Researcher: The starting design is an 87-residue minibinder against a STAS domain-containing protein from Pseudomonadota.

Target: MIRREGDMLVLEGAVTFDTVPELISAAEEHFRQGAAAIDFAAVTEVDSAAVALVIEWVRQAERANVALRLVNLPASMQNLAKLYGVSELLQPANA

Starting binder: SAKEKIAEAREIEFAGLEAIRKYEEGEIPEEEKEGYVSGTIRKLKDAKEVLKGVEKESKNEIFKVKLRKMMGNIQKAINILKEILKQ

A model of the two together, with the target as the first chain:
Amino acid sequence: MIRREGDMLVLEGAVTFDTVPELISAAEEHFRQGAAAIDFAAVTEVDSAAVALVIEWVRQAERANVALRLVNLPASMQNLAKLYGVSELLQPANA
Amino acid sequence: SAKEKIAEAREIEFAGLEAIRKYEEGEIPEEEKEGYVSGTIRKLKDAKEVLKGVEKESKNEIFKVKLRKMMGNIQKAINILKEILKQ
């Protein structure tokens, strides 16, 4: 699930293979309307699909001229990003 | 390198997820469905075989577990796309 709080998109629950397809297109209009951050604090589970999703969201944000910030990125997701060689793309906003 | 092979497989995993999304959202023209979906399945199968090779060569058990989970997601995408072709 994704919802908007100001300039932040809040993810809740599992971000996995089963949920990512419905999330792919859920954020692009928000980026065009000023959303600039994704908050992962309420995320309960991630897998490789979550990394793929976030990379796509970074690309969508770039097309909207947004430097997307990733807030409260789970350690498990940072570890998966290392596996994919994409740690630079998923740098936490406060890291 | 193993890192490059994994990065390419990740992009193919995303292509599988995107194909599922497009089908569910009605974005695949009927005349293009068979070619697009079967082409995506072939890419996913190839990516899974590449990851099997990377896993087989690794001595790091944590790394191998993560690769097996990724291959599992790729197989799930293959299975869903095969069902789409039957429709």

How does it sit?

Modeller: All structures and binding effects here are computed, so experiments could show something different. Two binder helices face the target. On helix 1, Phe14 and Leu17 cover a largely hydrophobic target patch including Pro21, Ile24 and Ala52, while Glu11 forms a salt bridge with target Arg59. Helix 3 runs from target Leu83 to target Phe17, with its Asn73 hydrogen-bonding to target Asp47 and Ser48.

Researcher: What does F63L do?

Modeller: It ranks far lower, so the start remains the current lead. Phe63 on helix 3 rests against target Leu83, and with the smaller leucine the binder cannot be placed reliably. The ring may provide packing that this sequence needs.

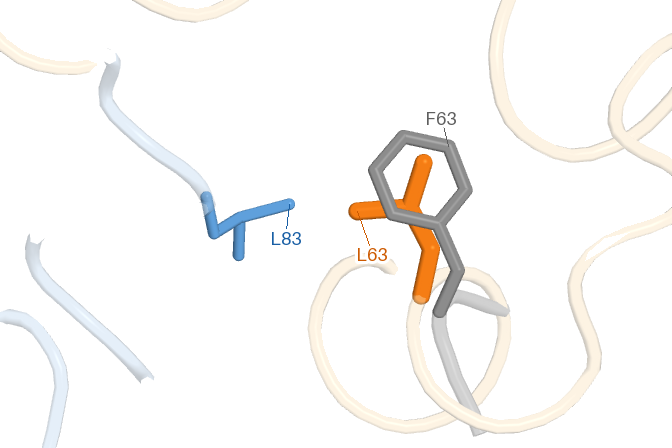
F63L near target Leu83, overlaid on the earlier pose, with the old side chain gray, the new one orange and target residues blue. Here and below, any dashes link polar atoms that lie close in one sampled model; a bond that most other predictions lack is treated as absent in the text.

Researcher: And K66E?

Modeller: This ranks far higher and becomes the current lead. Lysine and glutamate at this helix 3 position both lie against target Leu80 and Leu83, so contacts don't explain the gain. Reversing the charge may improve the local electrostatics.

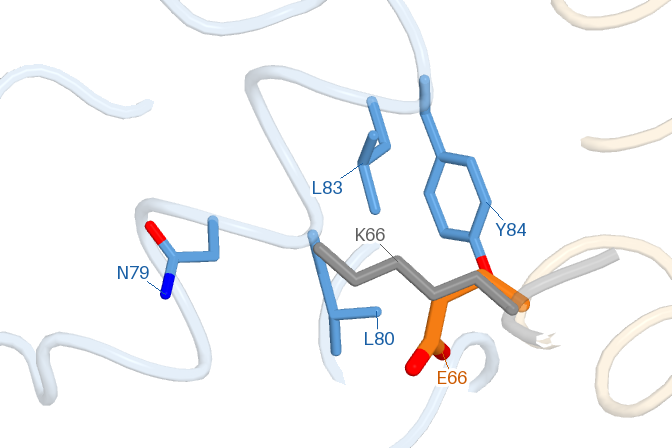
K66E with target Asn79, Leu80, Leu83 and Tyr84.

Researcher: With Glu66 in place, how does F14I fare?

Modeller: It is predicted to be very damaging and is dropped. Phe14 spans target Ile24, Ala52 and Glu56, whereas the isoleucine variant has no dependable placement. A shorter, beta-branched side chain probably cannot cover the same surface.

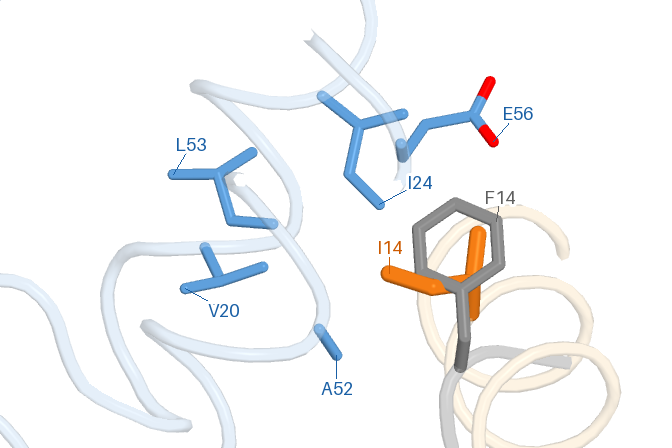
F14I with target Val20, Ile24, Ala52, Leu53 and Glu56.

Researcher: What about L17P/F63L?

Modeller: The pair ranks far below the current lead. Binder position 17 keeps target Phe17 and Pro21 but trades Ala49 for Val20, and Leu63 still meets target Leu83. Binder Asn73 loses its hydrogen bond to target Ser48. Proline plausibly distorts helix 1, though this round doesn't separate the substitutions.

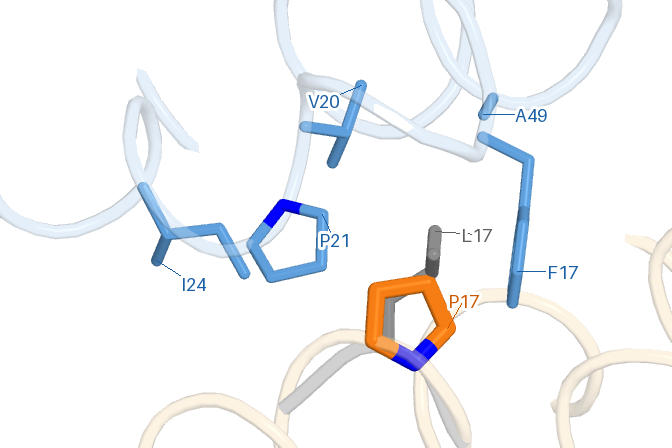
L17P with target Phe17, Val20, Pro21, Ile24 and Ala49.

Researcher: And F14Y/N73K?

Modeller: That variant ranks much lower, and its binding arrangement is uncertain. Tyrosine adds a hydroxyl to the ring beside target Ile24 and Ala52, while lysine replaces the compact amide bonded to target Asp47 and Ser48. Either could be responsible.

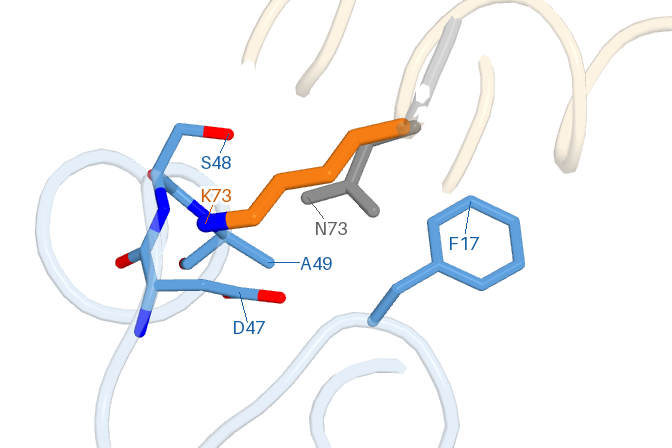
N73K overlaid on the earlier pose, with target Phe17, Asp47, Ser48 and Ala49.

Researcher: What happens with E18N?

Modeller: It is predicted to be tolerated, leaving the current lead unchanged. Both side chains only graze target Ile24 from helix 1, which may be why removing the charge matters little.

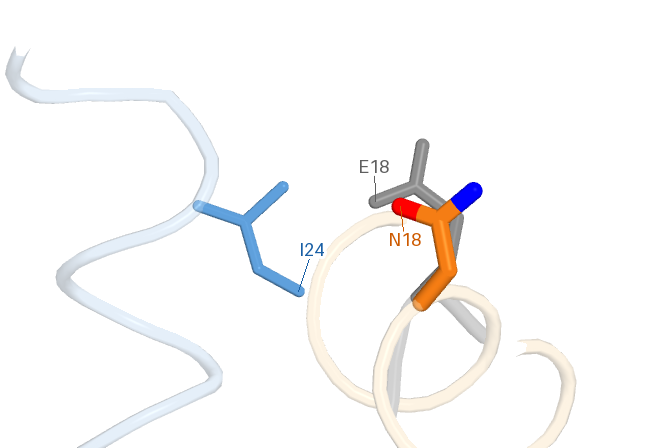
E18N beside target Ile24.

Researcher: How about E13L?

Modeller: It ranks lower and is not kept. Leucine on helix 1 still touches target Ser48 but cannot make glutamate's hydrogen bond to it, a likely cost in this setting. Binder Arg10 also comes close to the similarly charged target Arg59.

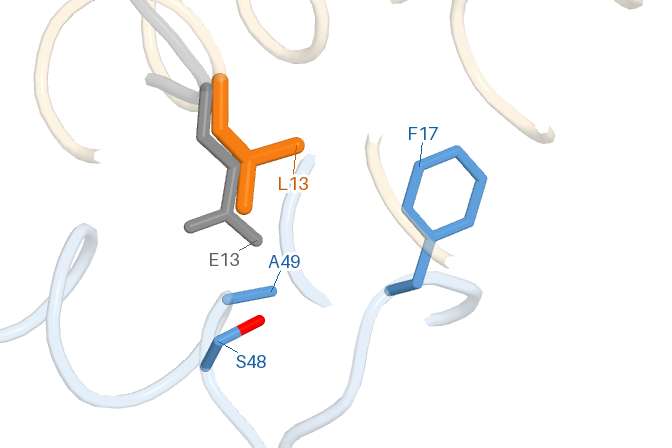
E13L with target Phe17, Ser48 and Ala49.

Researcher: What comes of R21G/I62L?

Modeller: Together they are predicted to be strongly damaging. Arg21 lies across target Pro21 and Ile24, whereas glycine offers only a backbone hydrogen bond to target Ser25. Position 62 skims target Leu83 either way, and binder Met70 loses target Tyr84. Lost packing and a more flexible helix 1 are plausible causes, but neither substitution is isolated.

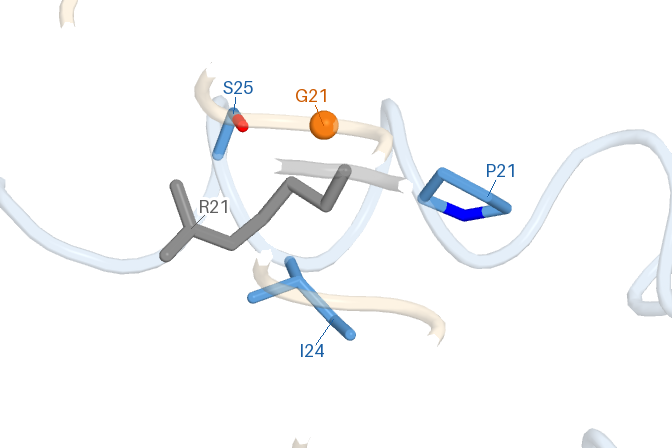
R21G with target Pro21, Ile24 and Ser25.

Researcher: And E11D/E13Y?

Modeller: This ranks far lower, with no trustworthy bound position. The shorter aspartate may struggle to reach target Arg59, and tyrosine may crowd target Ser48, where Glu13 forms a hydrogen bond. Their effects can't be told apart.

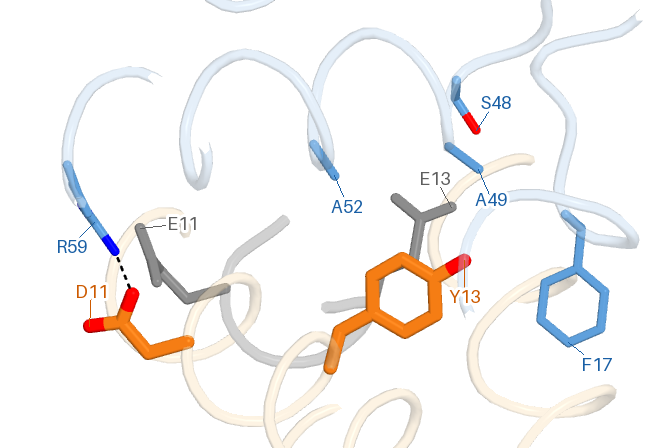
E11D/E13Y with target Phe17, Ser48, Ala49, Ala52 and Arg59.

Researcher: What does I62E/F63L give?

Modeller: It ranks higher and becomes the current lead, retaining Glu66. Where Ile62 hardly reaches target Leu83, Glu62 settles against it and hydrogen-bonds to target Asn79. Leu63 keeps the Leu83 contact. The new interactions may help, but the gain belongs to the pair. Given the first round, leucine's suitability at 63 seems to depend on its neighbours.

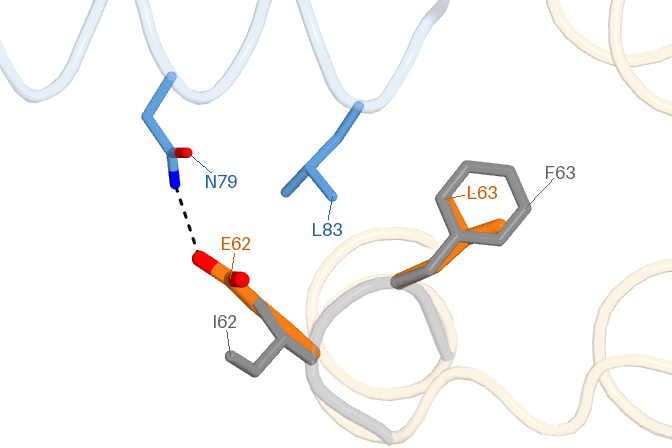
I62E/F63L with target Asn79 and Leu83.

Researcher: How does A77V compare?

Modeller: It ranks far lower and is discarded. Ala77 on helix 3 sits against target Phe17, and the valine variant yields no reliable complex. Beta-branching might disturb the helix or the fit in this sequence, but that is tentative.

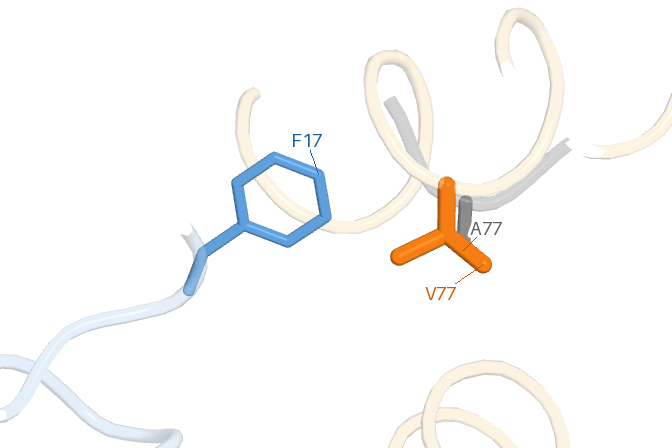
A77V beside target Phe17.

Researcher: And R10L/E18N?

Modeller: The combination is predicted to be advantageous and takes over as the current lead. On helix 1, Arg10 touches target Ile55, whereas Leu10 nestles among target Ser48, Val51, Ala52, Tyr84 and Val86. Asn18 now contacts target Ile24, and Glu13 adds a hydrogen bond to the backbone of target Ala49, although Glu62 loses its bond to target Asn79. Since E18N alone is neutral in an earlier round, leucine filling this mostly nonpolar pocket is the likelier cause.

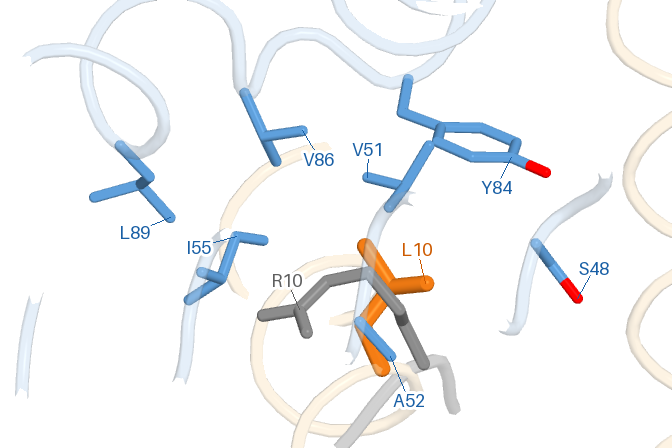
R10L with target Ser48, Val51, Ala52, Ile55, Tyr84, Val86 and Leu89.

Researcher: What about E24Q/A77I?

Modeller: It ranks about level, so the current lead stays. Binder position 24 only brushes target Pro21 either way. Ile77 makes no lasting target contact, and binder Ile80 loses target Phe17, while binder Ile20 regains target Pro21. Size or branching alone therefore cannot explain the valine result, and the contacts leave the difference unresolved.

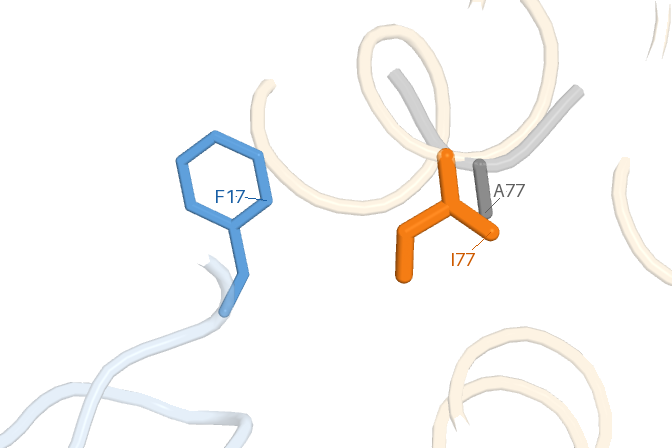
A77I beside target Phe17.

Researcher: And E62L?

Modeller: It is predicted to be tolerated but is not carried forward. Leucine leans on target Leu83 just as glutamate does. With the bond to target Asn79 already absent, the carboxylate appears dispensable.

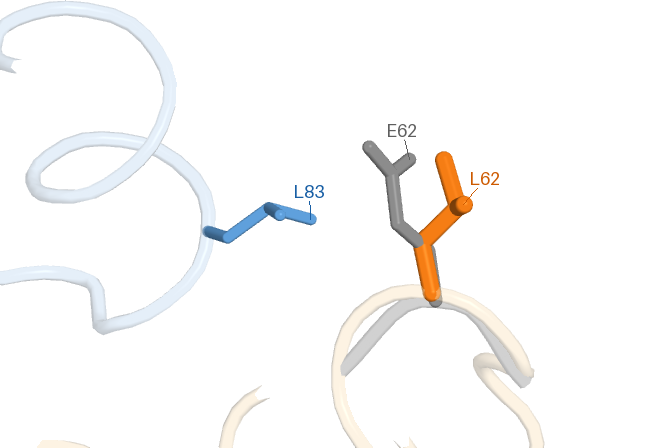
E62L beside target Leu83.

Researcher: What of N60M/E62L?

Modeller: The ranking is essentially unchanged, and the current lead stands. Leu62 again meets target Leu83, while binder loop position 60 scarcely reaches it as either residue, probably leaving methionine little to bury.

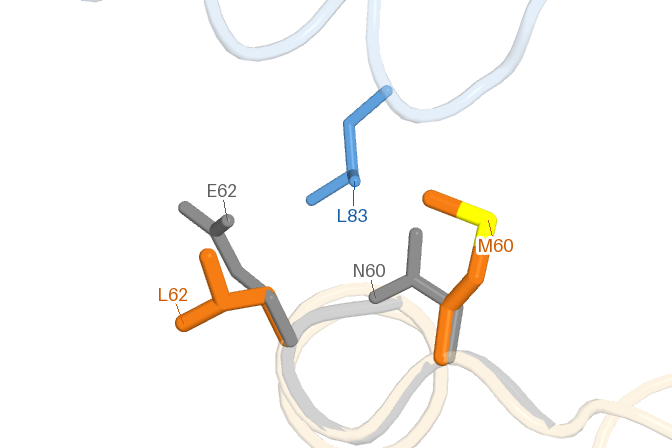
N60M/E62L near target Leu83.

Researcher: How does E13L/E25N fare?

Modeller: It ranks about the same and is not adopted. Leu13 keeps touching target Ser48 but gives up the hydrogen bonds to Ser48 and Ala49. Asn25 preserves the bond to target Ser25, and binder Arg21 gains a salt bridge with target Glu28. That bridge, or the changed background, may offset the cost seen with E13L alone.

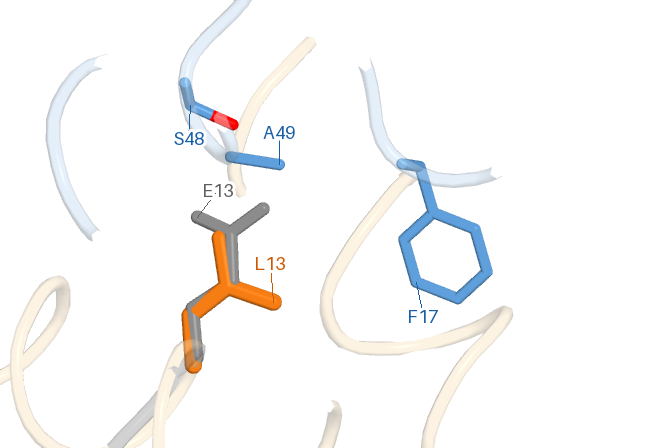
E13L with target Phe17, Ser48 and Ala49.

Researcher: Which design is best overall?

Modeller: The one carrying R10L/E18N/I62E/F63L/K66E, which ranks far higher than the start and has a confidently predicted interface.

Final binder: SAKEKIAEALEIEFAGLNAIRKYEEGEIPEEEKEGYVSGTIRKLKDAKEVLKGVEKESKNEELKVELRKMMGNIQKAINILKEILKQ

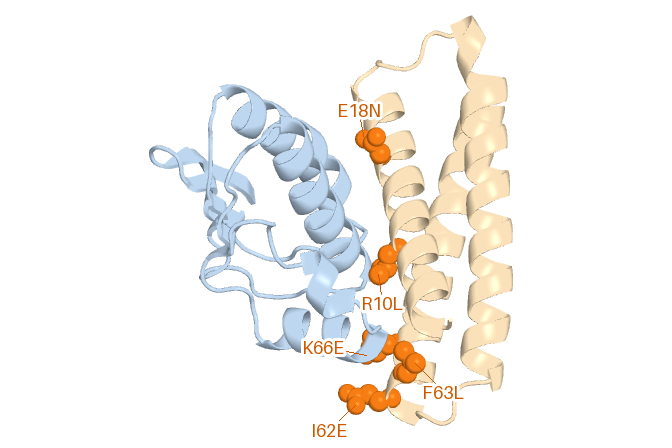
The final complex, with the target pale blue, the binder pale orange and side chains differing from the start as orange spheres.

Researcher: What does this target want from a binder?

Modeller: On helix 1, the predictions favor a hydrophobic centre: Leu10 in the pocket by target Val51 and Tyr84, the Phe14 ring against target Ile24, and Leu17 beside target Phe17 and Pro21. Around it, they favor keeping Glu11 for target Arg59, the long Arg21 over target Pro21 and, less strictly, Glu13 for target Ser48.

On helix 3, they favor glutamate over lysine at 66, with Leu63 and either glutamate or leucine at 62 against target Leu83. Asn73 supplies hydrogen bonds to target Asp47 and Ser48, and alanine is the safest choice at 77.

They disfavor isoleucine at 14, valine at 77 and Leu63 in the otherwise unchanged start. Proline at 17, glycine at 21, F14Y/N73K and E11D/E13Y also look best avoided, though that evidence comes only from paired substitutions.